# Side-chain swaps in an antibody Fv modelled against a Rikenella lipocalin

The binder covered a surface built mostly from strands, with nonpolar side chains set among many acidic ones, on a lipocalin family protein from uncultured Rikenella sp. All structures and outcomes were computed from predicted interfaces rather than measured.

Target sequence: MTWEVYKTYYADEEGSEWDDEYGVAAGCQSFLIITANGTGAMEDIDEGNKHTTSFTYEIESGYVTITDSYGDTERWTVKSLTDKGLVLESICGNETLAIYYKRIK

Starting Fv: VH: EVQLVQSGAEVKKPGESLKISCQAFGYSFSFYYMEWIRQMPGQGLEWIGLIYPGNSKTNYNENFKGQATLSADKSSSTAYLQWSSLKASDTAMYFCARLHGGFLSGFGLDYWGQGTMVTVSS VL: DVVMTQTPLSLPVTPGEPASISCTSGQSLVDSYGNNYLHWYLQKPGQSPKLLIYKASNRLSGVPDRFSGSGSGTDFTLKISRVEAEDVGVYFCSQFLKRTSTFGQGTKLEIK

Here is the predicted structure of the unmutated complex.
């Protein structure tokens, strides 16, 4: 499955905003590629330059835990998952970041 | 390999403006925050601000709003720090540093430029 | 802005002895999954700072295992189990929250 970032949401104690953390309006593309065997990649593309970051993942009730190539882990809330969309959310202290993906494969 | 190469030392007079550069090599420039940090002689590190080159979004230390301006040129993989109306107290080493972040974030400032010494004196 | 406070500011150490540096944040740096967004840097004399420890306790590749980080929330510690001459320099803690970075004042480690 392949997902593409189309917007982000950011909030803290001072307020909240829909923003563009991934530069979509400026022509940047970021893809999340997930395979059934517990591996995945993030592909970032800007002006034909491509960068790929590989990871492994585990899905737990309502969460995904992602392990990078350095062995460091990140845990994200699966806020929403449908046939067309995925929303991942991370909360640190009073900060919230949510990443909105559309399915493309 | 990842490398940040900064422009050379500058000697300025009070009231003059500054524009220094930080050229990035070996990674996808658009997808990492670039931070600017200064260090006055014998002092600690002072965060100036950051830019995300992918969308040119910036955030500044409140103490430097109206003085510092950050920009980035994606075609040359170069970030810029501009400073209006320099004072003698702006004499410092100015660093750029890459913030390892985004989706798989959390490594801090993993690569730093060599620094640009800016001296402001009458 | 998040205030970061380091102690001590000056740390003379006899070679081979342990050293400990404290960093206190004015705001919690831990997320709901237990990650602490606190990092440690070493600036050796005449050099740019270099990352040593990320997320409070994770050593960057190539950092000797005599360096260790600990703590959670607001109170963090960097320890050097046996100080060597190459460890001389200024140690900084830092955080990144609300799309801002702040640094502690720095701890100058010297061989006495």
């Amino acid at each position: 499955m392949t997902w593409e970032v189309y917007k982000t949401y950011y909030a803290d104690e001072e307020g909240s905003e829909w923003d563009d953390e991934y530069g979509v309006a400026a022509g940047c593309q970021s893809f999340l590629i997930i395979t059934a065997n517990g591996t995945g990649a993030m592909e970032d593309i800007d002006e034909g330059n491509k960068h790929t970051t590989s990871f492994t993942y585990e899905i737990e009730s309502g969460y995904v835990t992602i392990t990078d190539s350095y062995g460091d882990t990140e845990r994200w809330t699966v806020k929403s998952l449908t046939d067309k969309g995925l929303v991942l959310e991370s909360i640190c202290g009073n900060e919230t970041l949510a990443i909105y993906y559309k399915r493309i494969k | 390999e990842v490398q940040l190469v900064q422009s050379g030392a500058e000697v300025k007079k009070p009231g003059e403006s500054l524009k220094i550069s930080c050229q990035a090599f070996g990674y996808s420039f658009s997808f990492y925050y670039m931070e600017w940090i200064r260090q006055m002689p014998g002092q600690g590190l002072e965060w100036i601000g950051l830019i995300y080159p992918g969308n040119s979004k910036t955030n500044y230390n409140e103490n430097f709003k109206g003085q510092a301006t950050l920009s980035a040129d994606k075609s040359s993989s170069t970030a810029y720090l501009q400073w209006s109306s320099l004072k003698a107290s702006d004499t410092a080493m100015y660093f750029c540093a890459r913030l390892h972040g985004g989706f798989l974030s959390g490594f801090g400032l993993d690569y730093w430029g060599q620094g640009t010494m800016v001296t402001v004196s009458s | 802005d998040v205030v970061m406070t380091q102690t001590p500011l000056s740390l003379p150490v006899t070679p081979g002895e342990p050293a400990s540096i404290s960093c206190t944040s004015g705001q919690s740096l831990v997320d709901s999954y237990g990650n602490n967004y606190l990092h440690w840097y070493l600036q050796k004399p005449g050099q740019s700072p270099k990352l040593l420890i990320y997320k409070a306790s994770n050593r960057l590749s190539g950092v000797p295992d005599r360096f260790s980080g600990s703590g959670s929330g607001t109170d963090f510690t960097l320890k050097i189990s046996r100080v060597e001459a190459e460890d001389v320099g200024v140690y900084f803690c830092s955080q990144f929250l609300k799309r801002t970075s702040t640094f502690g004042q720095g701890t100058k480690l010297e061989i006495k």

Numbering was sequential along each chain. Binder residues carry VH or VL, and unprefixed residues belong to the target. Each step modified the best design so far, called the reference.

## The nonpolar patch and the acidic strand

Step 1 combined VH S28→D, VH K57→Y and VH F103→W. The serine had contacted H51, the lysine had paired with E17 and D19, and the phenylalanine had nestled among L32, M42, I66, W76, L88 and I99. Benchmarked against the reference, the variant ranked lower for predicted binding. It could not be placed reliably, perhaps because tryptophan crowded the patch or the salt bridges were lost.

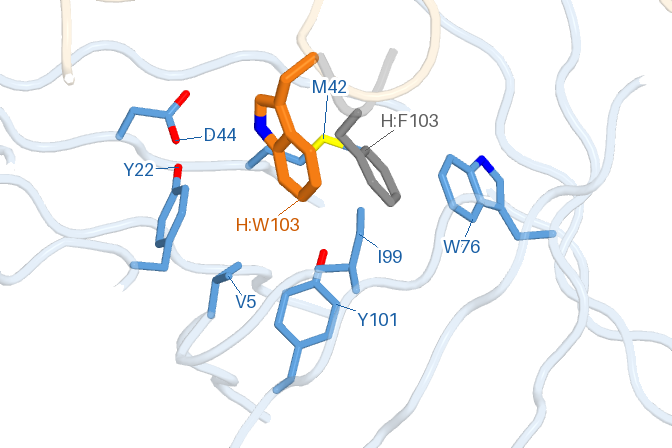
VH F103→W near M42, W76 and I99, with the old side chain gray, the new one orange and target residues blue. Each close-up shows one of several predicted models, with close polar atoms joined by dashes; the description keeps to bonds found in a majority of the models.

Step 2 introduced VH G54→T, VL L29→F and VL R99→N. The glycine had grazed G23, A26 and C28, the leucine had grazed C92, and the arginine had contacted Y10 and paired with E17, D19 and E21. With these swaps, the target was expected to be held more weakly. No dependable pose emerged. Neutral asparagine plausibly suited that acidic cluster poorly.

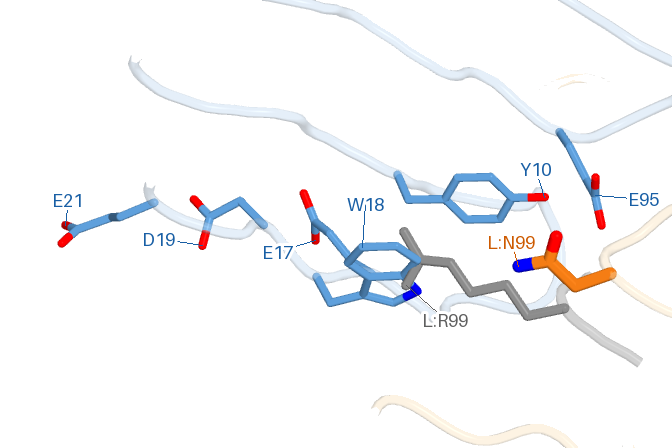
VL R99→N near Y10, E17, D19 and E21.

Step 3 made VH F31→Y, VH G54→K and VL Y33→N. The phenylalanine had rested on C28, D44 and I45, the glycine had brushed C28, and the tyrosine had engaged Y63, R75 and T77. Predicted binding was about on par with the reference, which was kept. VH K54 reached Y22 and C28, and VL N33 gained backbone hydrogen bonds, but VH Y31 retained only D44. Gains and losses may have cancelled.

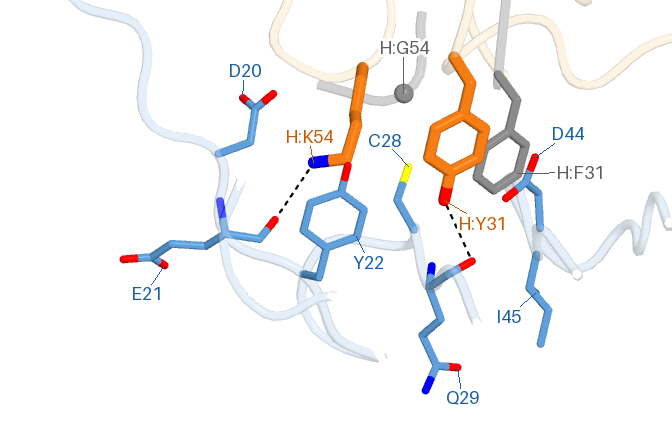
VH F31→Y and VH G54→K near Y22, C28, D44 and I45.

Step 4 brought together VH L104→R, VH F107→T and VL R99→G. The original residues had met, respectively, T53, F55 and I66; Y70; and Y10 with the acidic cluster. The variant ranked below the reference for predicted binding. Its placement was uncertain. A charge on the nonpolar patch, or the loss of either large side chain, could have been responsible.

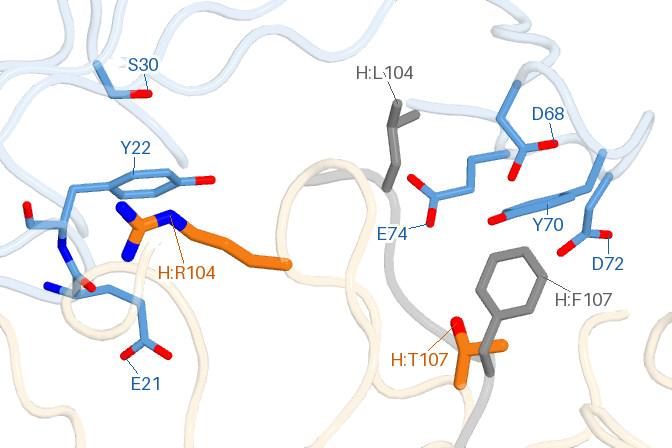
VH L104→R and VH F107→T, overlaid on the earlier pose, near D68, Y70 and E74.

Step 5 used VH Y52→N, VH L104→D and VH F107→N, replacing residues that had lain against E21 and Y22, the patch around F55, and Y70, respectively. Adopting them was predicted to weaken the hold on the target. No convincing complex formed. Aspartate probably suited neither the nonpolar patch nor nearby D68 and E74, though two aromatic rings also disappeared.

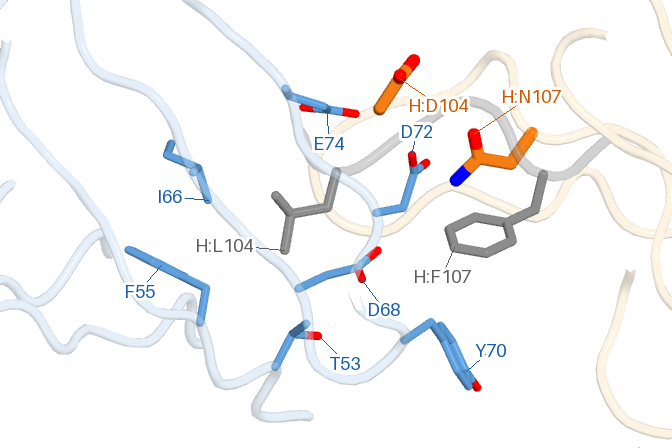
VH L104→D and VH F107→N, overlaid on the earlier pose, near F55, I66 and Y70.

Step 6 combined VH G54→I, VH G101→Q and VL R99→K. The first glycine had skimmed G23, A26 and C28, the second had no stable contact, and the arginine had served Y10 and the acidic cluster. Binding was likely tighter in the model, and this variant became the reference. VH I54 settled against Y22, G23 and C28, VH Q101 grazed E21, and VL K99 kept Y10 and the E21 salt bridge. Added nonpolar contact with the charge preserved was one plausible explanation.

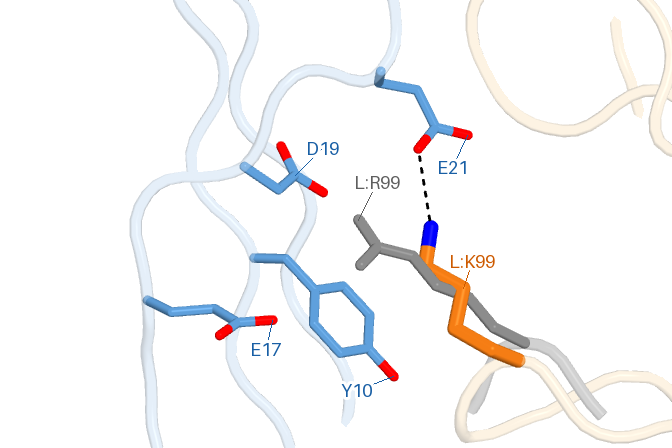
VL R99→K near Y10, E17, D19 and E21.

## CDR-H3 and the neighboring loops

Step 7 introduced VH F103→L, VH G108→A and VL K55→R. The phenylalanine had occupied the patch around W76, the glycine had no lasting contact, and the lysine had paired with D72. The variant ranked far above the reference for predicted binding, and all its swaps were carried forward. The pose shifted, with VH L103 contacting L32, I66, W76 and L88, VL R55 bonding to the T73 backbone, and CDR-H1 gaining hydrogen bonds to D44 and D46. The smaller leucine may have allowed better seating, but its effect was not isolated.

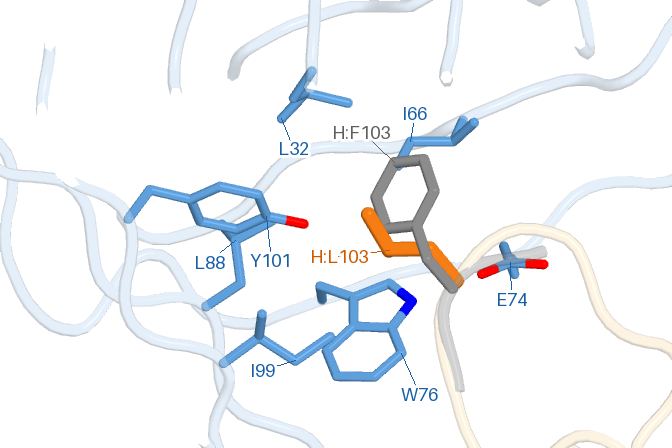
VH F103→L among L32, I66, W76 and L88.

Step 8 made VH S28→K, VH I54→R and VH L103→Y. The serine had bonded to D44, the isoleucine had contacted E21, Y22 and C28, and the leucine had sat beside I66 and W76. With these swaps, a far weaker hold was expected. The pose was unresolved. Tyrosine's bulk and hydroxyl may have fitted the patch poorly, and added positive charge did not compensate.

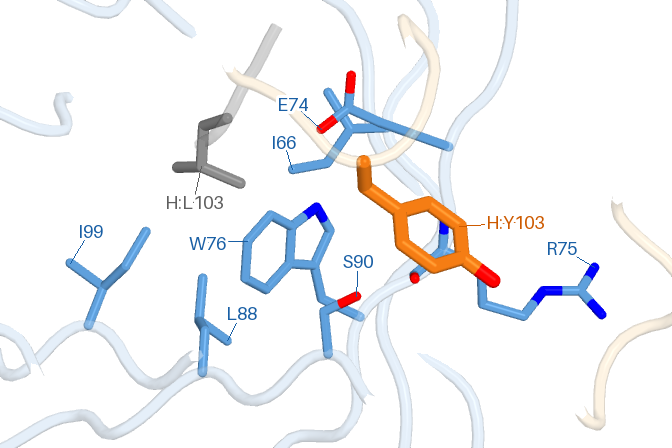
VH L103→Y, overlaid on the earlier pose, near I66, W76 and L88.

Step 9 combined VH Y52→N, VH S105→Y and VL Y54→L. The first residue had brushed D19 and Y22, the second had bonded through its backbone to E74, and the third had contacted and hydrogen-bonded to D72. Predicted binding was far looser than the reference. No trustworthy pose remained. Leucine could not supply the D72 hydrogen bond, and a ring beside E74 may have caused crowding.

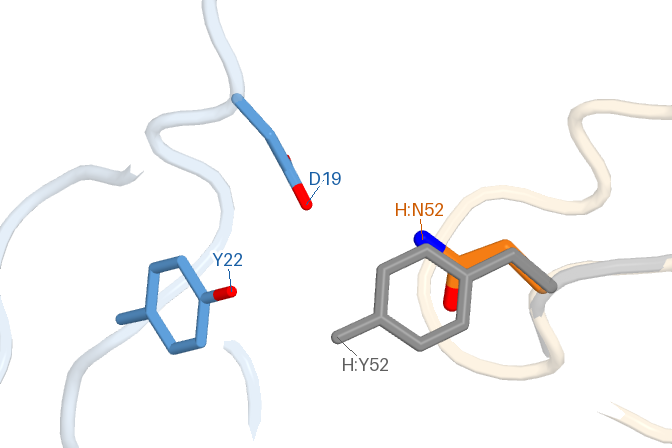
VH Y52→N, overlaid on the earlier pose, near D19 and Y22.

Step 10 introduced VH Y27→V, VH Y52→L and VL L97→F. These positions had, respectively, made a backbone hydrogen bond to H51, grazed D19 and Y22, and rested on E95. Against the reference, the variant ranked far lower for predicted binding. VH V27 only brushed H51, VH L52 met D20, and VL F97 stayed on E95. Lost contacts elsewhere, including VH L104 with T53 and VL R55 with T73, suggested poorer seating.

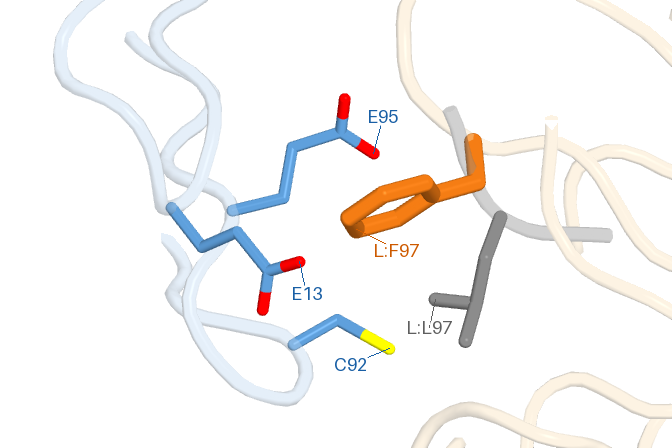
VL L97→F near E13, C92 and E95.

Step 11 made VH G106→K, VL N58→Q and VL L60→A. Only the asparagine had reached the target, grazing D72. With these swaps, the target was predicted to be held far more tightly, and the variant became the reference. The new residues added no direct contacts, although elsewhere VH L103 gained M42, VH K74 the A26 backbone and VL K98 D12. The contacts did not clearly explain so large a gain; loop shape or attraction to the acidic surface may have contributed.

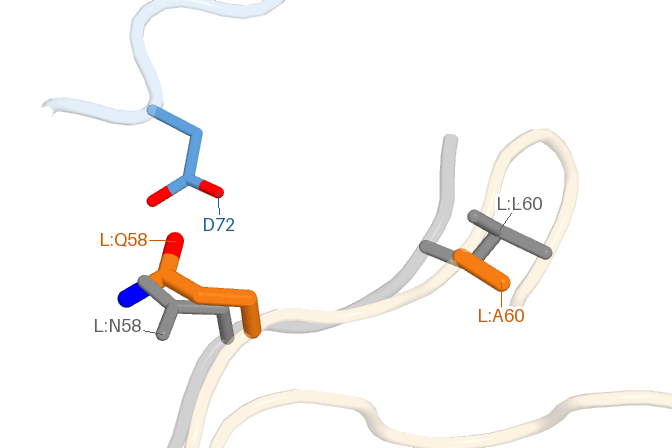
VL N58→Q and VL L60→A, shown with D72.

Step 12 used VH I54→L, VH L103→Y and VH L104→S. The isoleucine had lain on Y22 and C28, and the leucines had together covered M42, T53, F55, I66, D68 and W76. Modelled binding was far looser than the reference. The variant could not be positioned with confidence, probably because both leucines gave way to hydroxyl-bearing residues on a largely nonpolar surface.

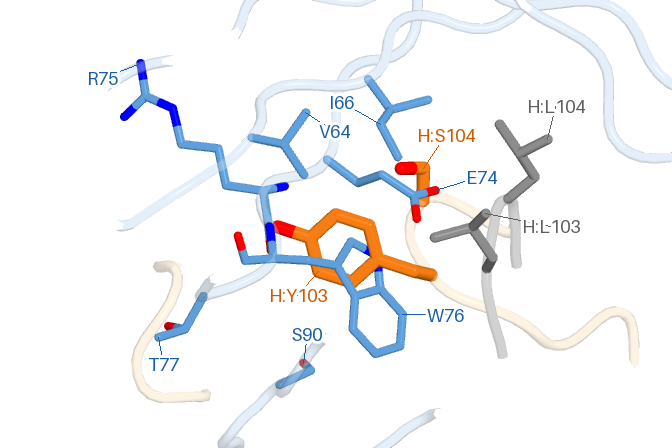
VH L103→Y and VH L104→S, overlaid on the earlier pose, near I66, E74 and W76.

## The CDR-H3 tip and the VL contacts

Step 13 combined VH S30→G, VH S105→K and VL D31→G. The serines had bonded to D46 and E74, respectively, and the aspartate had contacted C92. The variant ranked far beneath the reference for predicted binding. VH K105 paired with E74 and reached W76 and S90, but VH L104 lost T53 and F55. Both glycines also gave up side-chain contacts, so the new salt bridge apparently could not offset the losses.

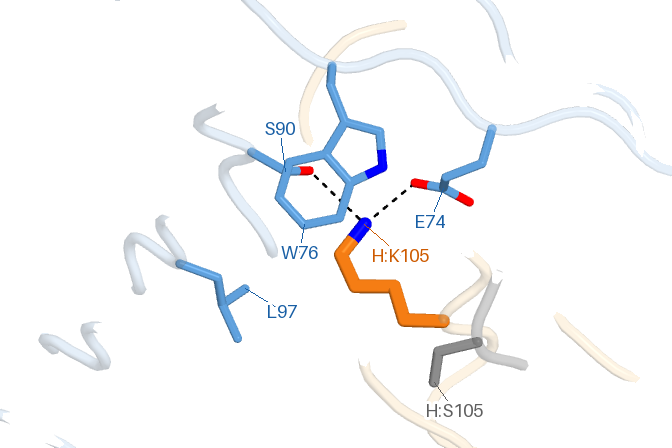
VH S105→K near E74, W76 and S90.

Step 14 introduced VH S105→R, VL Y37→F and VL L97→Y, at positions that had engaged E74, C92 and E95, respectively. Adopting them was expected to weaken the hold greatly. VH R105 paired with E74, VL F37 kept C92, and VL Y97 bonded to N94, while VH L104 lost its backbone bond to E74. A long side chain at VH 105 may again have disturbed the neighboring leucine.

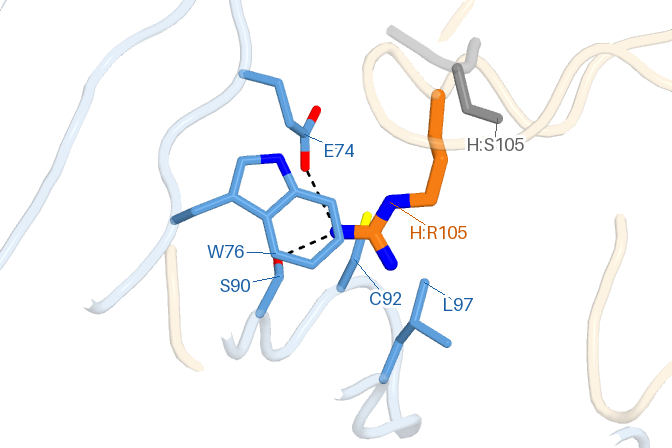
VH S105→R near E74, W76 and S90.

Step 15 made VH N59→L, VL D31→F and VL S32→R. The asparagine had grazed W18, the aspartate had rested on C92, and the serine had shared a backbone hydrogen bond with I91. Binding was likely far looser in the model. VH L59 made no stable contact, VL F31 moved to E95 and VL R32 to the target's L97. The pose shifted and CDR-H1 lost its backbone bonds to D46, suggesting that the bulkier VL loop displaced the Fv.

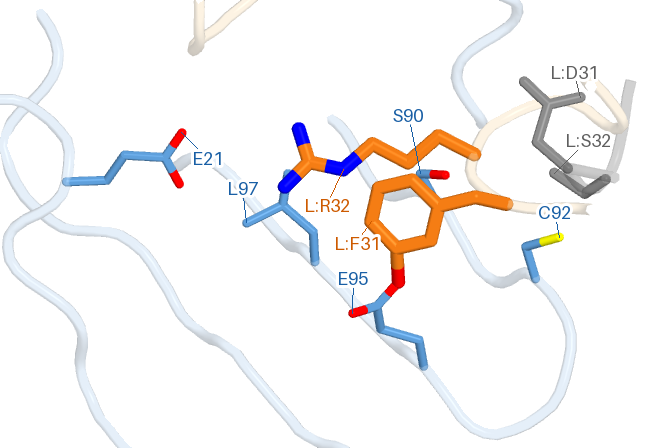
VL S32→R and VL D31→F near C92, E95 and L97, with the old binder overlaid on the new pose.

Step 16 combined VH F31→P, VH L104→P and VL L97→F. The phenylalanine had spanned Y22, C28, Q29, S30, D44 and D46. The VH leucine had covered the F55 patch and bonded through its backbone to E74, and the VL leucine had touched E95. The variant ranked far below the reference for predicted binding. No reliable pose was found. Proline, which is compact and lacks a backbone NH, probably reproduced neither VH residue's role.

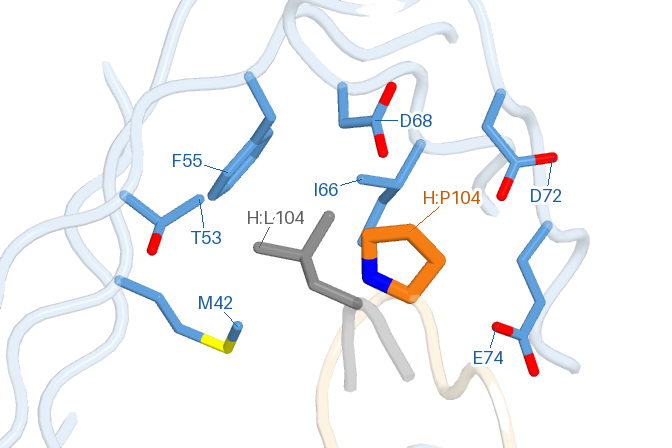
VH L104→P near M42, F55, I66 and E74.

Step 17 introduced VH Y52→L, VL S32→N and VL K99→I. The tyrosine had contacted D20 and bonded to Y22, the serine had bonded to the I91 backbone, and the lysine had lain against Y10 and W18. With these swaps, the predicted hold was far weaker. VH L52 kept D20 and VL I99 kept both aromatics, but the Y22 and I91 hydrogen bonds vanished. Those losses, or removal of a positive charge near acidic residues, could have explained the drop.

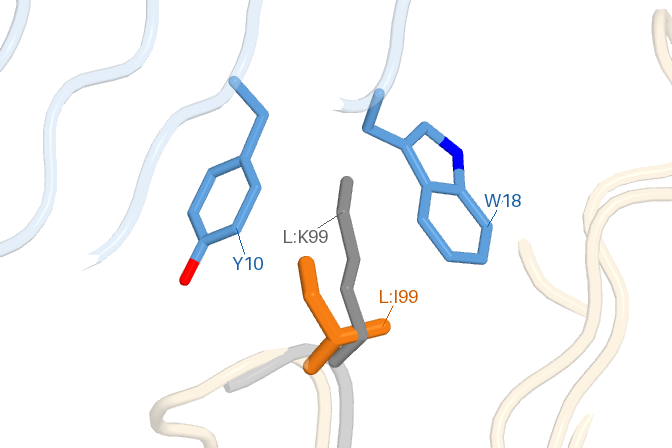
VL K99→I near Y10 and W18.

## The interface as a whole

The step 11 design was the best overall, with a confidently modelled interface and far better predicted binding than the start. It carried VH G54→I, G101→Q, F103→L, G106→K and G108→A, and VL K55→R, N58→Q, L60→A and R99→K.

Final Fv: VH: EVQLVQSGAEVKKPGESLKISCQAFGYSFSFYYMEWIRQMPGQGLEWIGLIYPINSKTNYNENFKGQATLSADKSSSTAYLQWSSLKASDTAMYFCARLHQGLLSKFALDYWGQGTMVTVSS VL: DVVMTQTPLSLPVTPGEPASISCTSGQSLVDSYGNNYLHWYLQKPGQSPKLLIYRASQRASGVPDRFSGSGSGTDFTLKISRVEAEDVGVYFCSQFLKKTSTFGQGTKLEIK

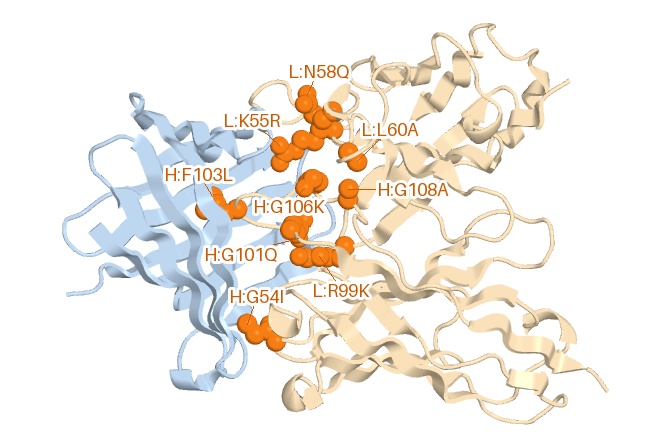
The final complex, with the target pale blue, the binder pale orange and side chains differing from the start as orange spheres.

Because swaps always came in groups, individual preferences remained inferences. The predictions favored leucines at VH 103 and 104 on the patch formed by M42, F55, I66 and W76, with a small serine at VH 105 and backbone bonds to E74. They favored aromatics at VH 31 and 52 and isoleucine at VH 54 around Y22 and C28, with VH S30 bonding to D46. Lysines at VH 57, VL 98 and VL 99 suited the acidic, aromatic stretch from Y10 to E21, and compact VL D31 and VL S32 suited C92 and I91.

The predictions disfavored designs with tryptophan or tyrosine at VH 103, polar or charged residues or proline at VH 104, and large residues at VH 105. The same held for replacing VH Y52, removing the charge at VL 99 or placing an aromatic at VL 97. Even on this acidic target, they favored preserving nonpolar fit and backbone hydrogen bonds over adding a salt bridge.